User: Which surface of the target does the binder cover?

Expert: The binder, a nanobody, is modelled against a patch of helices and an adjoining loop on a response regulator from Alphaproteobacteria. All structures and effects here come from computed predictions of the interface, not measurements.

User: Here are the starting sequences, numbered sequentially rather than by an antibody scheme.

Target: MQKKILIVEDNALNLRLFNDLLAAEGYDTVTSNGEGDIAGLARTTRPDLIVMDMRLAQNDGLETTRRIKRDETTRAIPVIAITGCAMAGDEERIMATGCADYLTKPVTLQGFLSSVRRHMH

Nanobody: QVKLQQSGGGLVQPGGSLRLSCAASESISPLSILGWYRQAPGNQRELVATIFLVRSPKYADSVKGRFTISRDNAKNTVYLQMNNLEPGDTAVYYCNLIKFGRLLVPEDYWGQGTQVTVSS

Folding the sequences together gives this model.
């Protein structure tokens, strides 16, 4: 079966870009614009990997990741965090949630795909 | 600055066919995402079809089996073949290009729009 990736991004253009890029690489994709119960979506769709933009207008990406990592049904799913320009301590806070990787914008195409491949079992 | 020049719209009878074309003013990178959107009066712009690297194109449910998106990289052109047209397909159709380089910072370009009218 095709590996499934949940992509969480509230910018519509970035969401289209990430979705279409990962679909072209052969992954099945589920998208979220960051609204609603993202942790619930992870439970119901059971993705093999989550790409999480930590800057979400409606939700706290850090807290959402913590919920995913506390839930026995989803905690094993690797989370790749994508964030804007880091402030002091941002990387430590993000990695403390249990993320598998942390990428800062602007993200290189090769860096993004390499991170996904590295963390996909 | 990429310009997208559209052509091929018009008035057709139900059951008819049209082919829309969208030519880019410069070479289109293989990493570009090309698409067609449409907007009927009073509605938001909606996805019709997208294509990336000539792989599994994606279509809106309402057009599956009737519309085909294709890409000619040598001519920097994307096409939308529309068959078995229905009055509900009446809209202004927009070509879209998402261009990016080695950094995933997308640049979004739109064509000028082409009216498609299916008589009722």
């Amino acid at each position: 079966m095709q590996k499934k990736i949940l992509i969480v991004e509230d910018n519509a253009l970035n969401l289209r870009l990430f979705n279409d890029l990962l679909a072209a690489e052969g992954y099945d994709t589920v998208t979220s614009n960051g609204e609603g119960d993202i942790a619930g979506l992870a439970r119901t769709t059971r993705p093999d990997l989550i790409v999480m933009d930590m800057r979400l207008a409606q939700n706290d990406g850090l807290e959402t990741t913590r919920r995913i990592k506390r839930d026995e049904t989803t905690r094993a799913i690797p989370v790749i965090a994508i964030t804007g320009c880091a402030m002091a301590g941002d990387e430590e806070r993000i990695m403390a949630t249990g993320c598998a990787d942390y990428l800062t914008k602007p993200v290189t195409l090769q860096g993004f795909l390499s991170s996904v491949r590295r963390h996909m079992h | 600055q990429v310009k997208l020049q559209q052509s091929g719209g018009g008035l057709v009878q139900p059951g008819g066919s049209l082919r829309l074309s969208c030519a880019a003013s410069e070479s289109i990178s293989p990493l570009s995402i090309l698409g067609w959107y449409r907007q009927a009066p009073g509605n938001q712009r909606e996805l019709v079809a997208t294509i990336f690297l000539v792989r599994s194109p994606k279509y809106a449910d309402s057009v599956k089996g009737r519309f085909t998106i294709s890409r000619d990289n040598a001519k920097n052109t994307v096409y939308l073949q529309m068959n078995n047209l229905e009055p509900g397909d009446t809209a202004v159709y927009y070509c879209n290009l998402i261009k990016f380089g080695r950094l995933l910072v997308p640049e979004d370009y739109w064509g000028q729009g082409t009216q498609v009218t299916v008589s009722s």

Does Ile33Lys with Val105Glu improve binding, or is it a liability?

Expert: It's a predicted liability. The swaps put charges in place of hydrophobic side chains in CDR1 and CDR3. Neither this variant nor the starting design, our baseline, docks reliably, so contacts can't explain the decline.

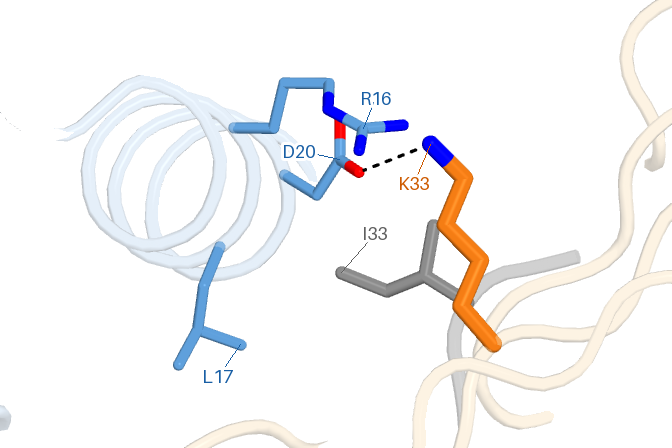
Ile33Lys near target Arg16, Leu17 and Asp20, with the old side chain gray, the new one orange and target residues blue. The close-ups each come from a single predicted structure, whose polar contacts are dashed; only those that persist from model to model count as bonds in the text.

User: Identify the impact of Leu103Tyr plus Leu104Phe on binding strength.

Expert: Predicted strength decreases. Two neighboring CDR3 leucines become bulkier aromatics, and the binder's placement remains uncertain.

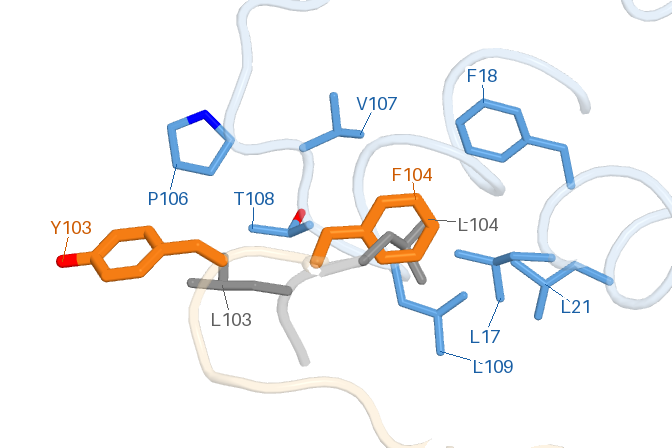
Leu103Tyr and Leu104Phe beside target Leu17, Phe18, Leu21 and Pro106 through Leu109.

User: Is Phe100Trp with Arg102Phe likely to make the binder stickier?

Expert: No, likely less sticky. CDR3 gains aromatic bulk and loses a positive charge, without settling into a dependable binding mode.

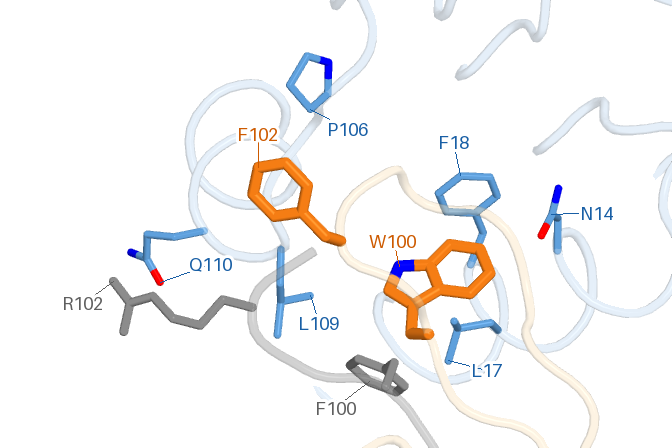
Phe100Trp and Arg102Phe with target Leu17, Phe18, Leu109 and Gln110.

User: Is binding enhanced by Asn96Ile and Leu103Arg?

Expert: No, it's predicted to diminish. CDR3 loses a hydrogen-bonding amide at one position and gains a charge at another. With docking unresolved, I can't tell which matters.

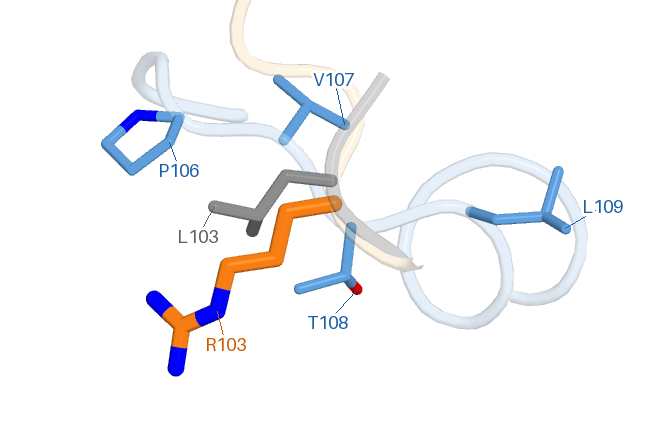
Leu103Arg near target Pro106 through Leu109.

User: Do Leu31Ile and Phe52Lys help or hurt?

Expert: Together they're predicted to hurt. One moves a side-chain branch in CDR1, and the other replaces a CDR2 ring with a charged chain. No trustworthy contacts emerge.

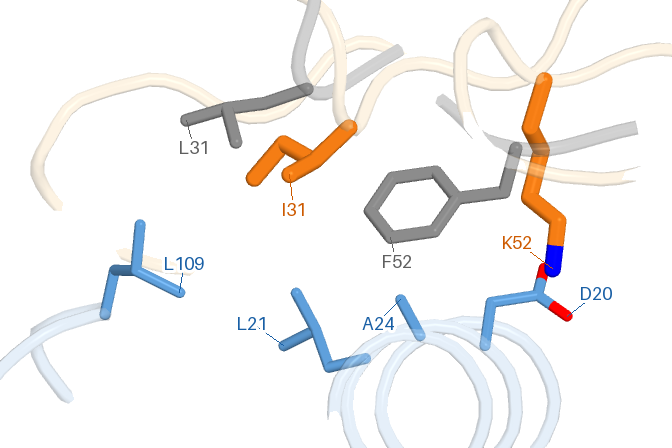
Leu31Ile and Phe52Lys with target Asp20, Leu21, Ala24 and Leu109.

User: What does Pro106Thr do to binding strength?

Expert: Computed strength falls. Removing this proline may loosen CDR3, though that is conjecture while the placement is unsettled.

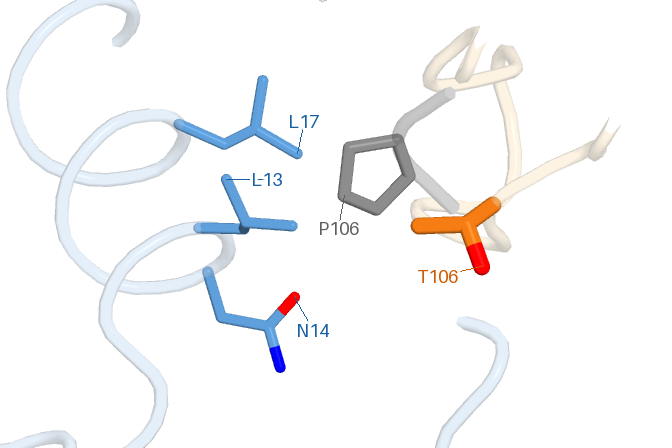
The binder's Pro106Thr near target Leu13, Asn14 and Leu17.

User: Is Thr50Asn likely to be stickier?

Expert: No, likely less so. This CDR2 swap exchanges a hydroxyl and a methyl for an amide, and there is no credible complex to show why that costs anything.

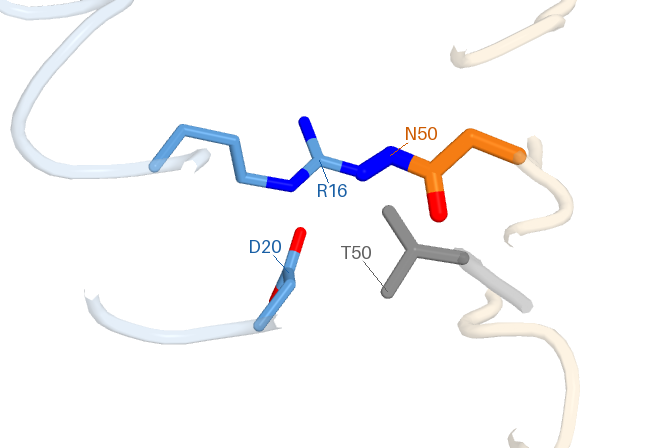
Thr50Asn with target Arg16 and Asp20.

User: Does Ile33Val enhance binding?

Expert: No, modelled binding is diminished. Valine trims one carbon from this CDR1 side chain, perhaps sacrificing useful reach, but the docking stays ambiguous.

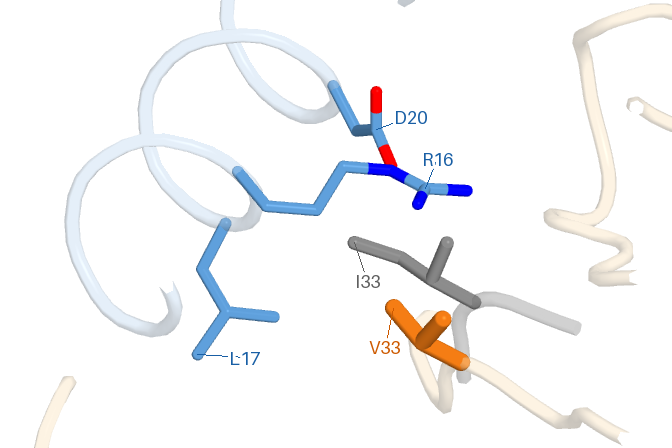
Ile33Val near target Arg16, Leu17 and Asp20.

User: Is Phe52Gln with Leu104Trp an improvement or a liability?

Expert: A predicted liability, so the starting design remains the baseline. CDR2 loses a ring and CDR3 gains a large one, with no reliable interface to interpret.

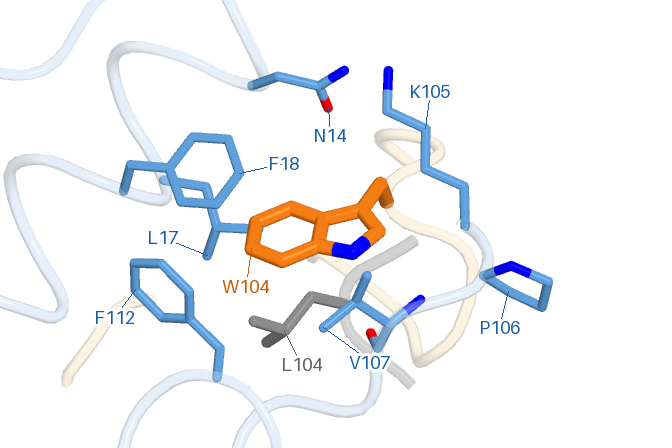
Leu104Trp among target Asn14, Leu17, Phe18, Val107 and Phe112.

User: Identify the impact of Leu31Phe.

Expert: Predicted binding strength increases greatly. The binder now docks convincingly, with Phe31 in CDR1 resting against target Leu109. The broader ring plausibly covers that hydrophobic side chain better than leucine or the earlier isoleucine can. This single swap gives the new baseline.

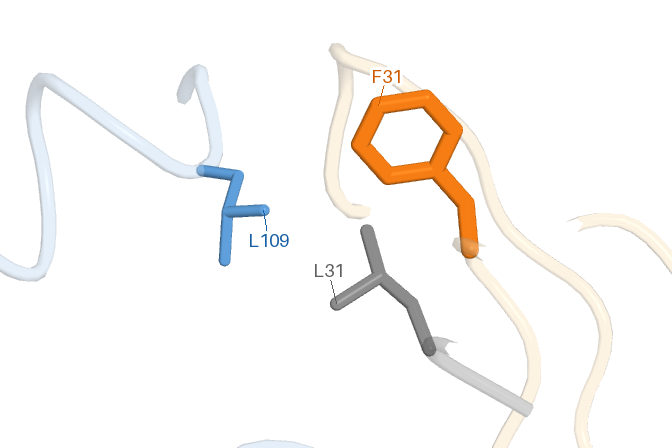
Leu31Phe beside target Leu109.

User: Are Lys58Arg and Ile98Leu likely to make that baseline stickier?

Expert: Yes, likely stickier, and both carry forward. In CDR2, Lys58 only grazes target Asn19, Ala23 and Thr29, whereas arginine forms a salt bridge with Asp20 and leans on Ala23. In CDR3, Leu98 keeps isoleucine's contacts with target Leu13 and Arg16 and adds Leu17. Binder Arg55 also gains a salt bridge with target Glu25. Better charge pairing and fuller hydrophobic contact could both contribute, so neither swap gets sole credit.

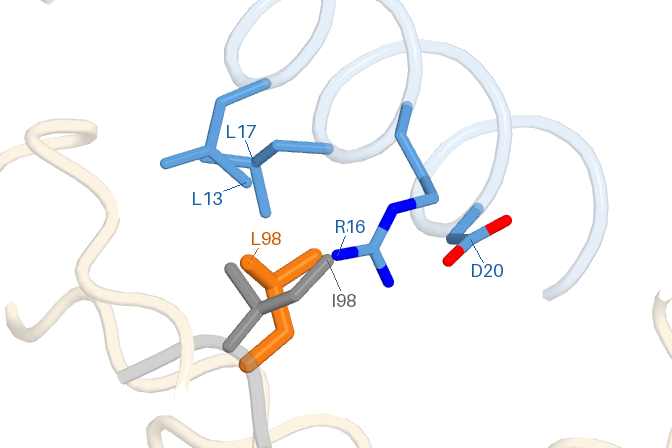
Ile98Leu with target Leu13, Arg16, Leu17 and Asp20.

User: Is binding enhanced by Phe100Trp alone?

Expert: No, it's predicted to diminish. Phe100 in CDR3 spans target Leu17, Leu21 and Leu109. Tryptophan keeps the first two but loses Leu109, and binder Arg102 loses its backbone hydrogen bond to that same residue. Binder Leu104, Val105 and Pro106 gain contacts with target Thr108, Pro106 and Asn14, respectively, but these apparently don't compensate. The larger ring may shift the loop.

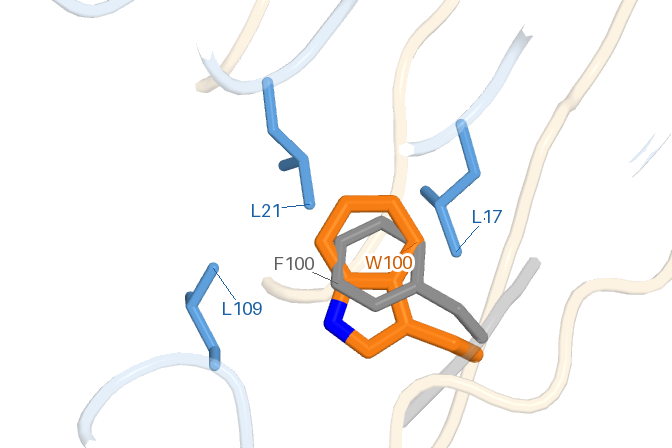
Phe100Trp against target Leu17, Leu21 and Leu109.

User: Does Arg58Tyr with Phe100Leu improve binding or impair it?

Expert: It's predicted to impair it severely. Tyr58 still touches target Ala23 but, being uncharged, loses the salt bridge with Asp20. Leu100 reaches only Leu17 of the target's three leucines. Either loss could drive the drop, though both replacements at position 100 lose target Leu109, suggesting that phenylalanine has the better shape.

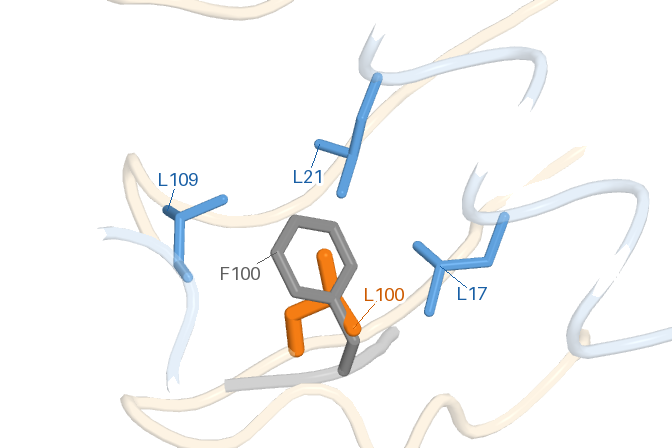
Phe100Leu with target Leu17, Leu21 and Leu109.

User: How does Leu98Val affect binding strength?

Expert: Computed strength drops sharply. Leu98 lies against target Leu13, Arg16 and Leu17, but with valine the binder no longer has a well-defined position. Valine is probably too short. Branching near the backbone can't be the whole explanation, since isoleucine shares it and supports docking. The baseline keeps leucine.

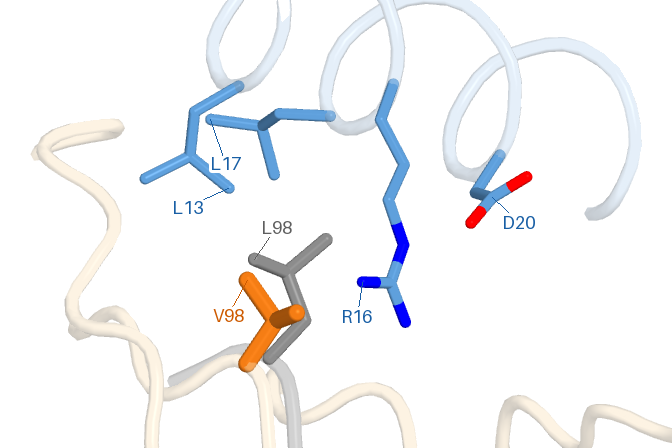
Leu98Val near target Leu13, Arg16, Leu17 and Asp20.

User: Is Phe52Tyr with Leu103Val likely to make the binder stickier?

Expert: Yes, likely stickier, and both swaps are kept. Tyr52 in CDR2 meets target Leu21 and Ala24, just as phenylalanine does. In CDR3, the smaller Val103 retains target Pro106 but gives up Thr108, which binder Leu104 picks up. The loop may sit more comfortably, but these contacts don't clearly explain the gain or separate the two swaps.

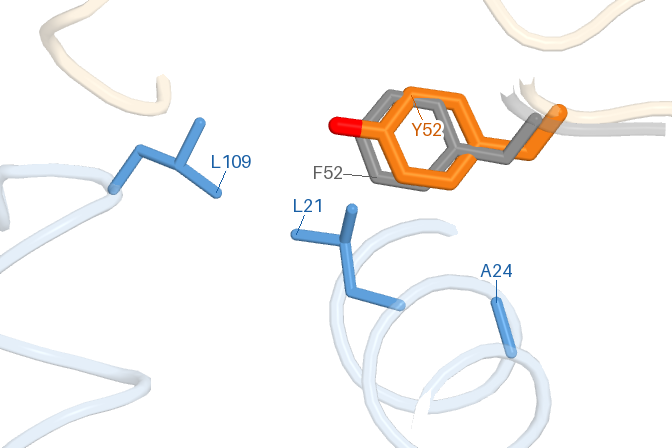
Phe52Tyr with target Leu21, Ala24 and Leu109.

User: Which design is best overall?

Expert: The one combining Leu31Phe, Phe52Tyr, Lys58Arg, Ile98Leu and Leu103Val. It has a confidently modelled interface and is predicted to bind far better than the start.

Its sequence: QVKLQQSGGGLVQPGGSLRLSCAASESISPFSILGWYRQAPGNQRELVATIYLVRSPRYADSVKGRFTISRDNAKNTVYLQMNNLEPGDTAVYYCNLLKFGRVLVPEDYWGQGTQVTVSS

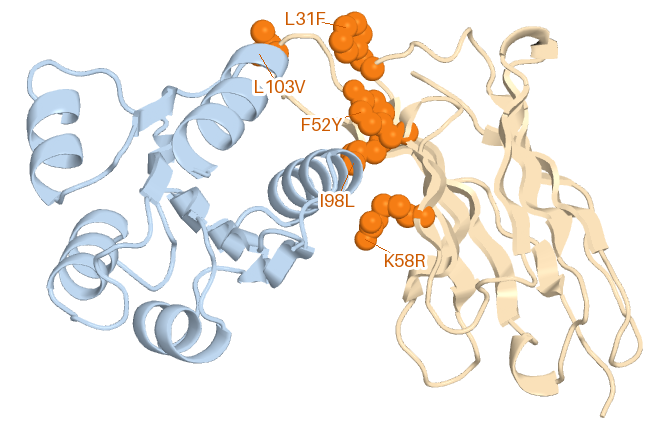
The whole final complex, with the target pale blue, the binder pale orange and side chains that differ from the start as orange spheres.

User: What does this target want from a binder?

Expert: The predictions favor closely fitted hydrophobic side chains over its leucine-rich patch. That means phenylalanine at binder position 31 against target Leu109, phenylalanine at 100 spanning the target's leucines, leucine at 98 reaching target Leu13 and Leu17, and an aromatic at 52 over target Leu21 and Ala24. Binder Leu104 is central, touching target Leu17, Phe18, Leu21, Phe112 and Val107 through Leu109, with Val103 and Pro106 of the binder making contacts on either side.

Polar contacts complete the modelled interface. Target Arg16 hydrogen-bonds with binder Tyr37 and Asn96 and forms a salt bridge with binder Asp108. The backbones of binder Arg102 and Leu104 bond to those of target Leu109 and Val107, respectively. Arginine is favored at binder position 58, although in the final model it touches Ala23 without the Asp20 salt bridge.

The predictions most clearly disfavor valine at binder position 98 and tryptophan at 100. Leucine at 100, aromatics at 104 and polar replacements at 52 also fare worse, but only in paired swaps, so those warnings are less certain.